A lone phenylalanine stood out in the site we'll look at, the only aromatic residue on a largely polar stretch of helices and loops. It belonged to our target, a histidine kinase from Cytophagales, or possibly just one domain of it. The binder was a nanobody of 112 residues. Nothing here was measured: every structure and every effect on binding was a prediction.

Here is the target: MVDVLYVEDNPNDADIFSRLIRKLNRPITYTVISSGSEAIEYLTGKGRYEQQRTVLPKLVLMDLNLDGVSGFDVVEQARALERTRHIPIVAFSTSDNPNDIKSAYDAGINAYVVKPGSYQETGDVLEKLCDFWLGNNTRTDYK

And here is the starting nanobody: EVQLVESGGGLVQAGGSLRLSCVASGITVSRYGFAWYRQPPGNERDWVATIGLRRIKYADSVKGRFTVSRDNAKNTLYLQMNSLEPEDTATYYCWDLYSTIWGQGTLVTVSS

Predicted complex (target, then binder):
């Protein structure tokens, strides 16, 4: 099972996430995908994933600033599909630009988190995100 | 059942223009996002442009020279390529973000 899908094309940020998630006091399974096109294939169960039935994540953590197919496009496509329409999607972006935030909500995110500037702060934020979205949040039991 | 058919490729001299078409069937081009990719000879497939539901984005290498568009009446996507360079030589593919289906590709050769 996959608790968190993290879509992030910066290898340093992906590595930071991986190290911090493994340090949490709860076992959290995750997958990191480095492109928007692969993220769409994962969520739809098509393309690269057609023969290996993907498990829908409980939470998508989305860097909106992806090269190629953008995080905004991934969010919009996920909302268009019945099976992924209700998955919690949290934008995790360096941008605090009000226009980017509004555009992300228009695309269909559930929350917007500006990436902190330090490793420790990122760890604190990831813990809070996991506690709420994996623990406290009530998800649809969509199969 | 979704099919994408690219056309309009060919041989063109540097500085020239071509317009590629991607005719869709089994899917409505106005309701979904699409992307153009290209595969230079002997190389991996590179992203060129995305025409999403709300925004259009281009690779840095083609900005200002290439334009994507939709023709809803013909259920067709276009890639207008201007100021072509030999480095633009590739097989060009359209890709449907919803069904994740690729077209068969159309070859563009830019001679110097």
């Amino acid at each position: 099972m996959v608790d968190v899908l993290y879509v992030e094309d910066n290898p340093n940020d992906a590595d930071i996430f991986s190290r911090l998630i493994r340090k949490l006091n709860r076992p959290i399974t995750y997958t990191v995908i480095s492109s928007g096109s692969e993220a769409i294939e994962y969520l739809t169960g098509k393309g690269r994933y057609e023969q290996q039935r993907t498990v829908l994540p409980k939470l998508v953590l989305m860097d909106l600033n992806l090269d190629g197919v953008s995080g905004f496009d991934v969010v919009e496509q996920a909302r268009a599909l019945e099976r992924t329409r209700h998955i919690p999607i949290v934008a995790f972006s360096t941008s605090d630009n009000p226009n980017d935030i509004k555009s992300a909500y228009d695309a269909g995110i559930n929350a917007y988190v500006v990436k902190p500037g330090s490793y420790q702060e990122t760890g604190d934020v990831l813990e809070k995100l996991c506690d709420f979205w994996l623990g406290n949040n009530t998800r649809t039991d969509y199969k | 059942e979704v099919q994408l058919v690219e056309s309009g490729g060919g041989l063109v001299q540097a500085g020239g223009s071509l317009r590629l078409s991607c005719v869709a069937s089994g899917i409505t081009v106005s309701r979904y996002g699409f992307a153009w990719y290209r595969q230079p000879p002997g190389n991996e497939r590179d992203w060129v442009a995305t025409i999403g539901l709300r925004r259009i984005k281009y690779a840095d290498s083609v900005k200002g020279r290439f334009t994507v568009s939709r023709d809803n009446a013909k259920n067709t996507l276009y890639l207008q390529m201007n100021s072509l360079e030999p480095e633009d030589t590739a097989t060009y593919y359209c890709w449907d973000l919803y069904s994740t289906i690729w077209g068969q590709g159309t070859l563009v050769t830019v001679s110097s």

I'll number residues sequentially along each chain, without an antibody numbering scheme. At the outset, the binder's CDR2 lay against the target's Phe72, that phenylalanine, and nearby Glu76. CDR3 covered a patch around the target's Ile40, while the binder's framework Trp47 rested on the target's Gly68. At each step, a script mutated the best design so far, which I'll call the parent sequence.

## Step 1: Arg55Leu

Engineered into the parent sequence, the Arg55Leu mutation loosened predicted binding. In CDR2, Arg55 had rested against the target's Phe72, and with leucine the complex could no longer be modeled with confidence. An arginine can lie across an aromatic ring while offering positive charge to acidic neighbors, so leucine may have supplied too little of that chemistry.

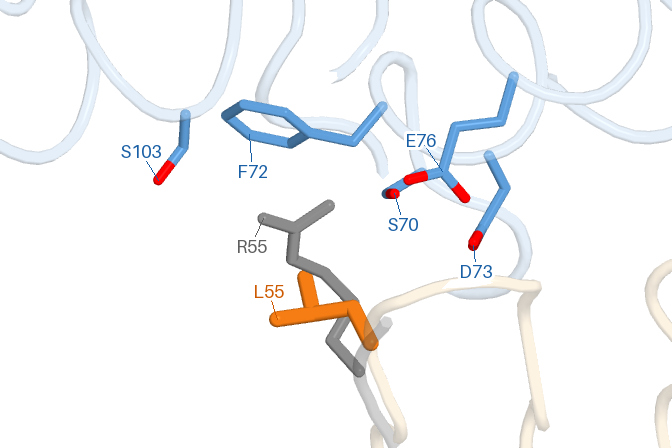
Arg55Leu near the target's Phe72, Asp73 and Glu76, with the old side chain in gray, the new one in orange and target residues in blue. Dashes in these pictures mark polar contacts in a single prediction; the discussion ignores those that don't recur across predictions.

## Step 2: Gly33Thr and Arg55Tyr

Against the target, Gly33Thr with Arg55Tyr made for a worse binder in the prediction. Gly33 in CDR1 had just grazed the target's Gln77, and Arg55 had lain on Phe72; the double mutant found no reliable placement. Threonine might have crowded a close approach, or tyrosine might have lacked a useful charge. We couldn't separate the two.

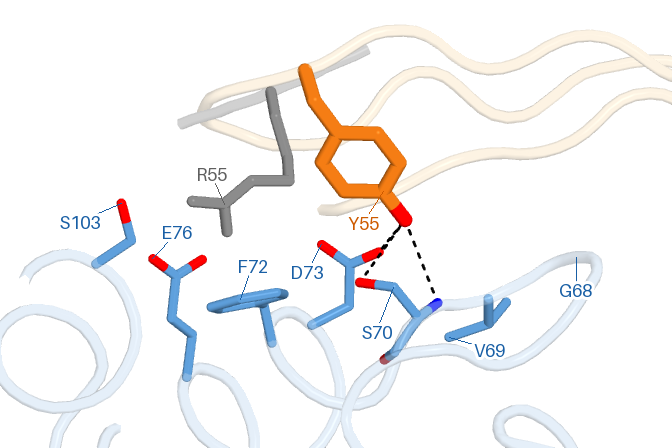
Arg55Tyr beside the target's Phe72, Asp73 and Glu76.

## Step 3: Leu97Tyr and Ser99Leu

Next came Leu97Tyr with Ser99Leu, both in CDR3, and the pair appeared to impair modeled binding. Leu97 had sat against the target's Ile40 and Gln77, with Ser99 brushing its Lys46. Once again the resulting complex was too uncertain to read, so neither mutation could be singled out. The starting design remained the parent sequence.

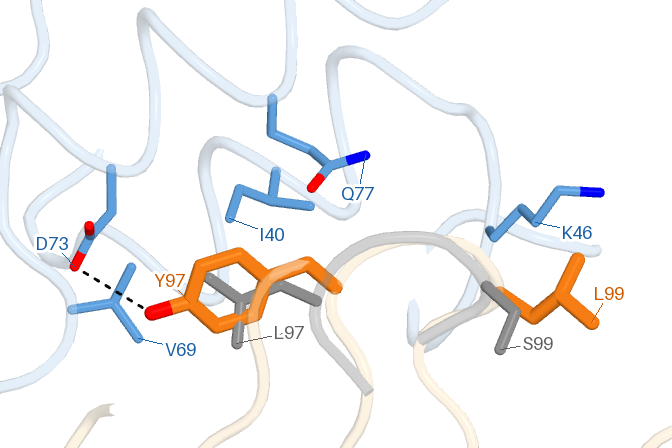
Leu97Tyr and Ser99Leu with the target's Ile40, Lys46, Val69, Asp73 and Gln77.

## Step 4: Arg54Asp

The predicted effect of Arg54Asp on binding was negative. This CDR2 arginine had leaned on the target's Glu76 and formed a salt bridge with it, whereas the aspartate variant gave no trustworthy binding geometry. A negative charge facing the target's Glu76 and Asp106 would plausibly have been repelled.

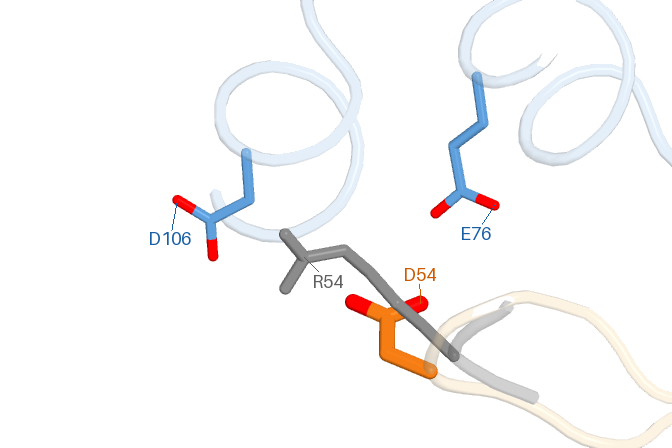
Arg54Asp near the target's Glu76 and Asp106.

## Step 5: Leu97Phe and Tyr98Val

Incorporating Leu97Phe and Tyr98Val was predicted to boost affinity. Phenylalanine kept the leucine's contacts with the target's Ile40 and Gln77 and extended to Val69 and Asp73. Next door, valine traded the tyrosine's packing against the target's Leu81 for light touches on Thr44, Lys46, Gln77 and Leu81. The broader ring may have filled its partly hydrophobic patch better, though this step alone couldn't assign the credit. Both mutations entered the parent sequence.

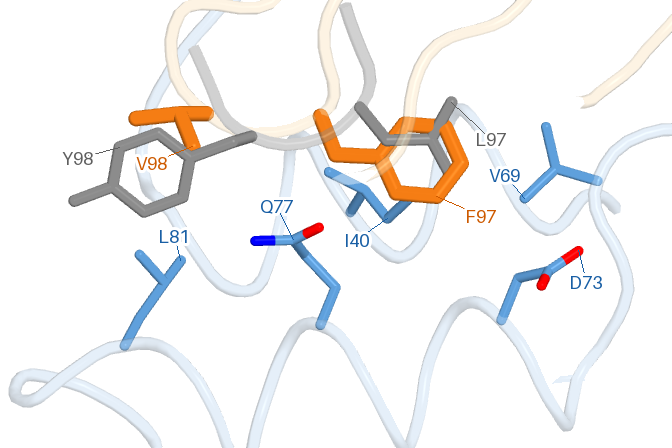
Leu97Phe and Tyr98Val with the target's Ile40, Val69, Asp73, Gln77 and Leu81.

## Step 6: Arg54Gly and Lys57Ser

Built into the new parent sequence, Arg54Gly and Lys57Ser roughly preserved predicted binding. Glycine gave up the salt bridge to the target's Glu76 and a hydrogen bond to the Asp106 backbone, but bonded to Glu76 through its own backbone. Ser57, also in CDR2, lost the lysine's hydrogen bond to the target's Leu66 backbone and only skimmed Gly68 and Asp73. Meanwhile, the binder's Arg55 settled against Asp73.

So the salt bridge looked dispensable in this combination, although gains and losses may have canceled. Neither mutation was kept.

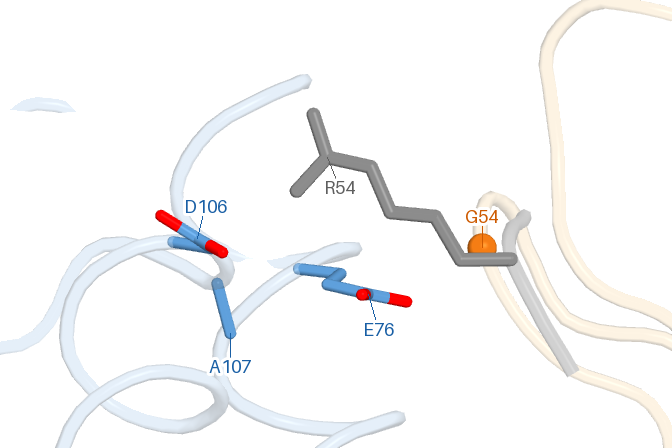
Arg54Gly near the target's Glu76, Asp106 and Ala107.

## Step 7: Thr50Ala

Thr50Ala made for a worse binder, as modeled. The CDR2 threonine had lightly touched the target's Gly68, Val69 and Asp73, and alanine reached only Asp73. The binder's Lys57 picked up a hydrogen bond to the Gly68 backbone, evidently without compensating. Perhaps threonine filled a small gap or supported its loop; such faint contacts didn't settle it. Thr50 stayed.

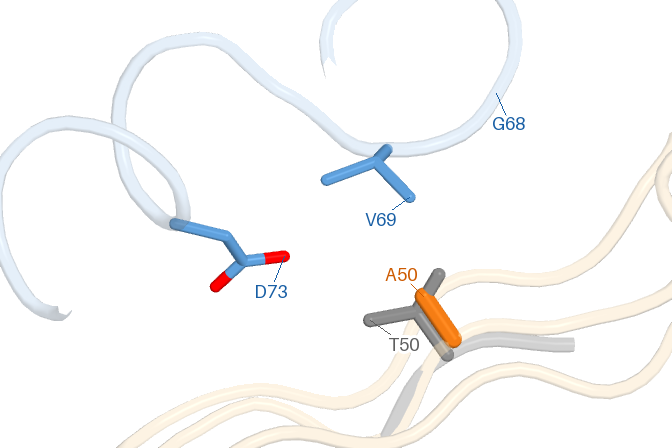
Thr50Ala beside the target's Gly68, Val69 and Asp73.

## Step 8: Ser99Glu

What was modeled here was Ser99Glu, and it appeared to enhance binding. Serine had hardly reached the target's Lys46, but glutamate formed a salt bridge with it. A longer polar side chain seemed to close the distance to the lysine's amino group. Glu99 joined the parent sequence.

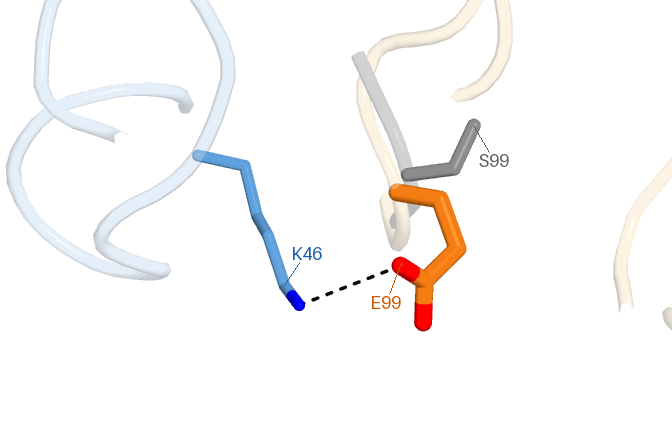
Ser99Glu and the target's Lys46.

## Step 9: Thr28Ala

The computed effect of Thr28Ala on binding was essentially neutral. Neither threonine nor alanine at this CDR1 position held any lasting contact with the target, which probably explained the indifference. The parent sequence kept its threonine.

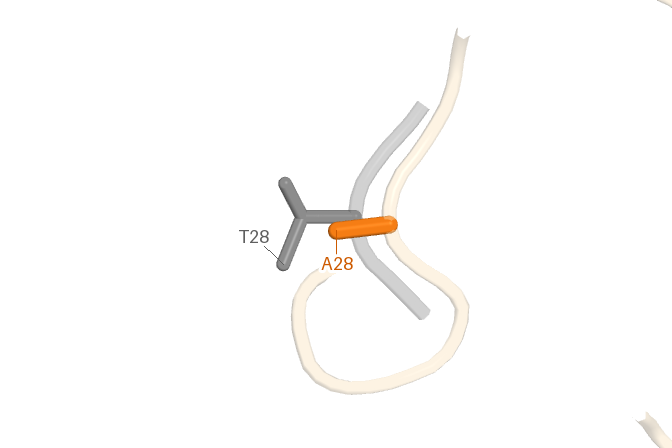
Thr28Ala, with no target residue close enough to be drawn.

## Step 10: Phe97Leu

Incorporating Phe97Leu was expected to reduce affinity sharply. Leucine still met the target's Ile40 and Gln77 but fell short of Val69 and Asp73. Notice that this reversal isolated one half of step 5. It showed that the phenylalanine mattered greatly in this background, most likely because its ring spanned the whole patch. Phe97 stayed.

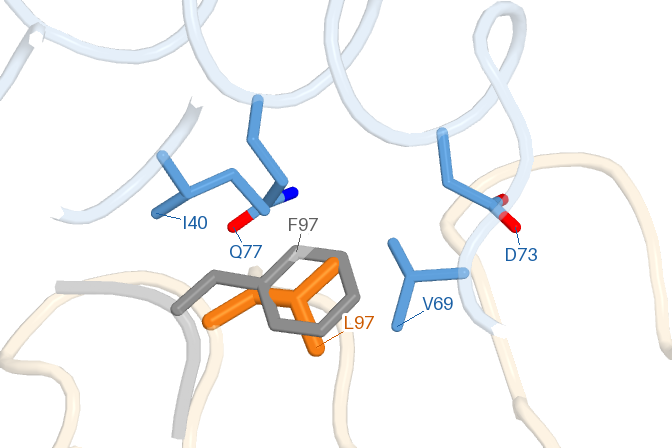
Phe97Leu among the target's Ile40, Val69, Asp73 and Gln77.

## Step 11: Phe97Tyr and Val98Ala

Introduced together, Phe97Tyr and Val98Ala loosened predicted binding. Tyrosine retained the phenylalanine's contacts and added a hydrogen bond to the target's Asp73, while alanine lost the valine's light touch on Leu81. Elsewhere, the binder's Thr50 and Glu99 gained packing against the target's Val69 and Lys46, respectively, but its Gly33 lost a backbone hydrogen bond to Gln77.

An extra hydrogen bond, then, was no guarantee. Burying a hydroxyl may have carried a cost, or alanine may have been too small. Both mutations were dropped.

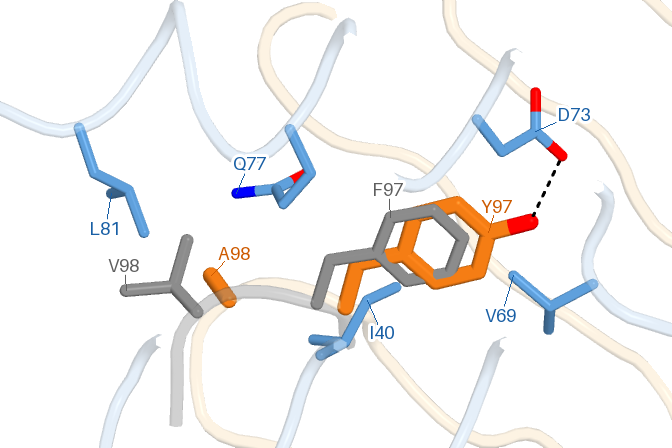
Phe97Tyr and Val98Ala with the target's Ile40, Val69, Asp73, Gln77 and Leu81.

## Step 12: Arg54Tyr and Trp95Gln

Against the target, Arg54Tyr with Trp95Gln made for a far worse predicted binder. Tyr54 still lay on the target's Glu76, but without the arginine's salt bridge or its hydrogen bonds to Glu76 and Asp106. In CDR3, Trp95 had covered the target's Ser37, Ile40 and Glu41, where glutamine made no stable contact. The binder's Val98 moved against Thr44 and Gln77, and its Thr100 lost its packing on Lys46.

Since step 6 had tolerated losing Arg54, I suspected the missing tryptophan, but that mutation was never tested alone. The parent sequence stood.

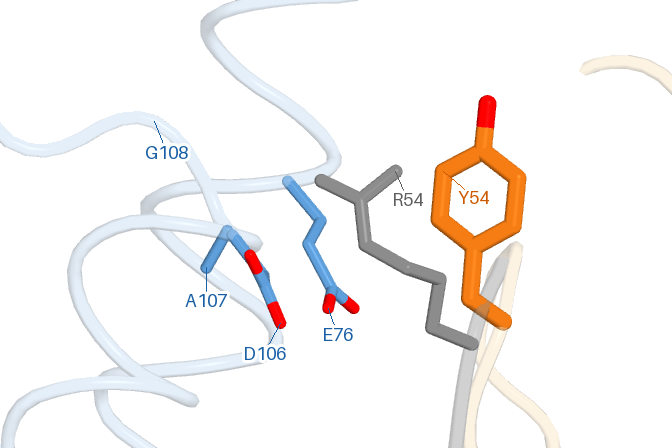
Arg54Tyr near the target's Glu76, Asp106 and Ala107.

## Step 13: Arg31Gln and Tyr32Ser

Here the mutations were Arg31Gln and Tyr32Ser in CDR1, and they appeared to enhance computed binding. Arg31 had made no persistent contact, while Tyr32 had rested on the target's Leu81. Both replacements merely brushed Gln77. The contacts didn't explain the gain, though smaller side chains may have let the loop sit more comfortably. Both were carried forward.

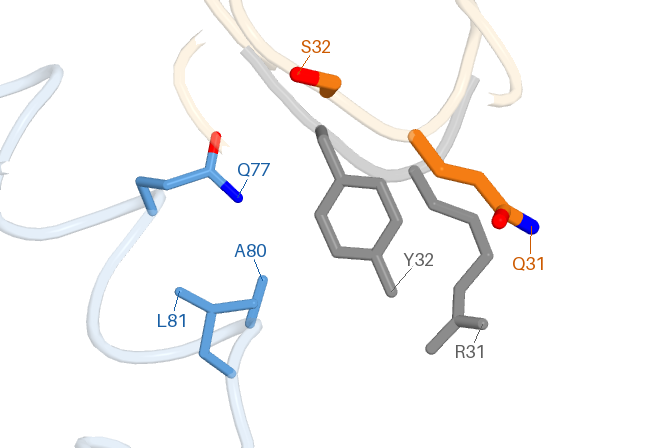
Arg31Gln and Tyr32Ser near the target's Gln77, Ala80 and Leu81.

## Step 14: Ile56Thr

The effect of Ile56Thr on modeled binding was about neutral. Although it sat in CDR2, right beside Arg55, neither side chain engaged the target steadily. Making it more polar apparently changed little, and isoleucine remained.

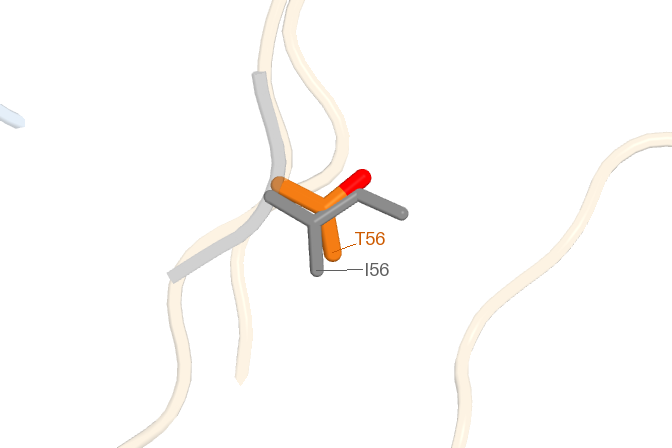
Ile56Thr, with no target residue near enough to appear.

## Step 15: Glu99Gln

Incorporating Glu99Gln was predicted to leave affinity much as it was. The salt bridge with the target's Lys46 became a hydrogen bond. The binder also gained hydrogen bonds from its Gln31 backbone to the target's Gln77 and from Thr50 to the Gly68 backbone. These may have offset the lost charge, or a polar group long enough to reach the lysine may have sufficed. The parent sequence kept Glu99.

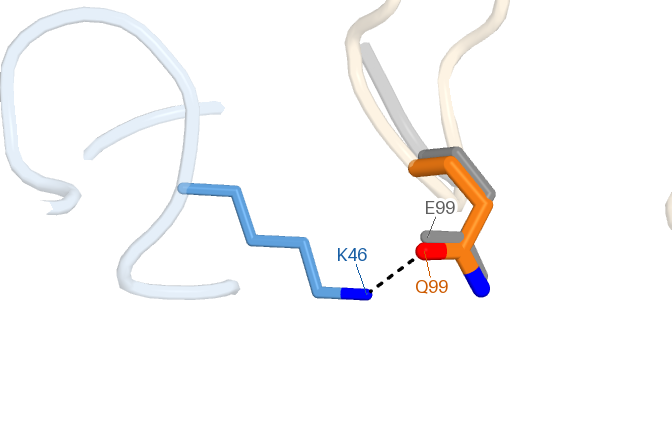
Glu99Gln and the target's Lys46.

## Step 16: Lys57Asn

Engineered into the parent sequence, the Lys57Asn mutation tightened predicted binding. Lysine had donated a hydrogen bond to the target's Leu66 backbone, whereas asparagine only grazed Asp73, so the contacts offered no clear reason. Pinning down a long, flexible lysine may have cost more than its bond returned, which would also fit the tolerance of serine in step 6. Asn57 was adopted.

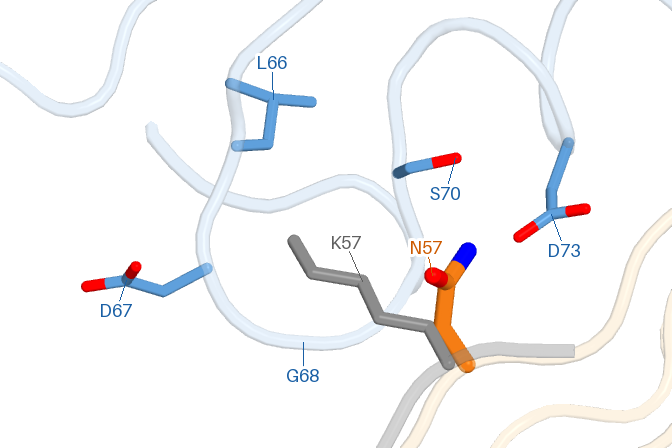
Lys57Asn near the target's Leu66, Gly68 and Asp73.

## Step 17: Leu53Arg and Asn57Tyr

Leu53Arg with Asn57Tyr made for a much worse binder in the model. In CDR2, Leu53 had nestled against the target's Gln77; arginine hydrogen-bonded to it and lay along Glu76. Tyr57 exchanged a faint touch on Asp73 for packing and a hydrogen bond with the target's Ser70.

But look at what went missing elsewhere. The binder's Gly33 lost its backbone bond to Gln77, Arg55 its packing on Asp73, and Val98 its packing on Leu81. Either larger side chain, or both, may have nudged the nanobody out of position. Neither was kept.

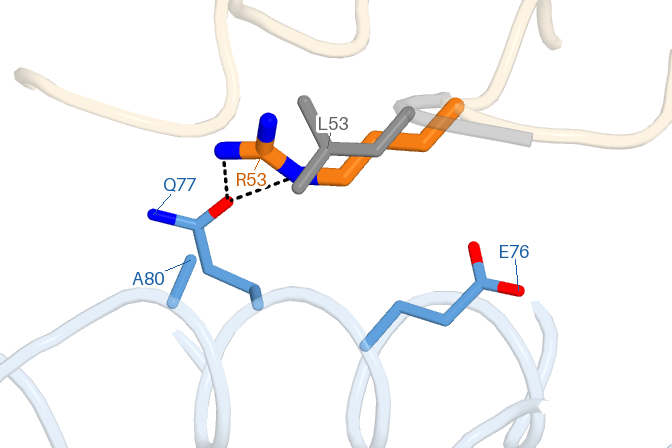
Leu53Arg beside the target's Glu76, Gln77 and Ala80.

## What the target asked for

The best design came from step 16 and carried Arg31Gln, Tyr32Ser, Lys57Asn, Leu97Phe, Tyr98Val and Ser99Glu. It was predicted to bind far better than the starting nanobody, with a confidently modeled interface.

Here is its sequence: EVQLVESGGGLVQAGGSLRLSCVASGITVSQSGFAWYRQPPGNERDWVATIGLRRINYADSVKGRFTVSRDNAKNTLYLQMNSLEPEDTATYYCWDFVETIWGQGTLVTVSS

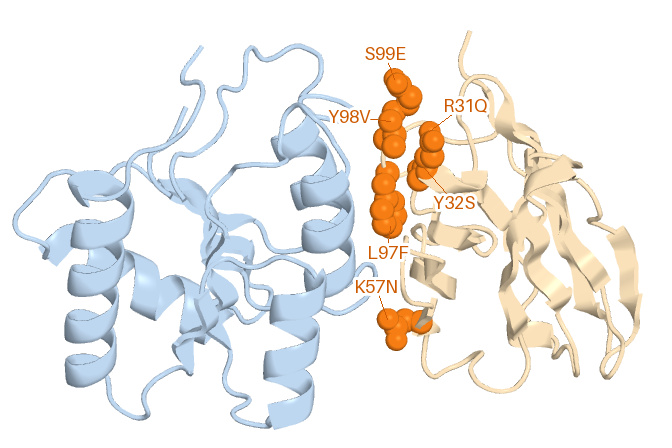
The final complex, with the target in pale blue, the binder in pale orange and the side chains that differ from the start as orange spheres.

So what did the predictions favor? Most clearly, they favored phenylalanine at binder position 97, spanning the target's Ile40, Val69, Asp73 and Gln77. Beside it, they supported keeping Trp95 over Ser37, Ile40 and Glu41, and a long polar residue, glutamate or glutamine, at 99 to meet Lys46. The binder's Val98 on Leu81, Thr100 against Glu41, Lys46 and Gly47, and Trp47 on Gly68 rounded out the interface, though none was tested alone.

In CDR2, they favored Arg55, which ended up against the target's Phe72 and Asp73 with a salt bridge to Glu76, along with threonine at 50 and a compact polar residue at 57. The binder's Arg54 reached Glu76 and Asp106 but seemed more replaceable. Around the target's Gln77, the preferred design kept Gly33 and Leu53 and had smaller polar residues at 31 and 32.

The predictions argued against an acid at 54, leucine at 55 or 97, and alanine at 50. Above all, they warned against combinations that stripped away the large CDR3 tryptophan, or that added bulk and new hydrogen bonds in CDR2 while costing contacts across the rest of the interface.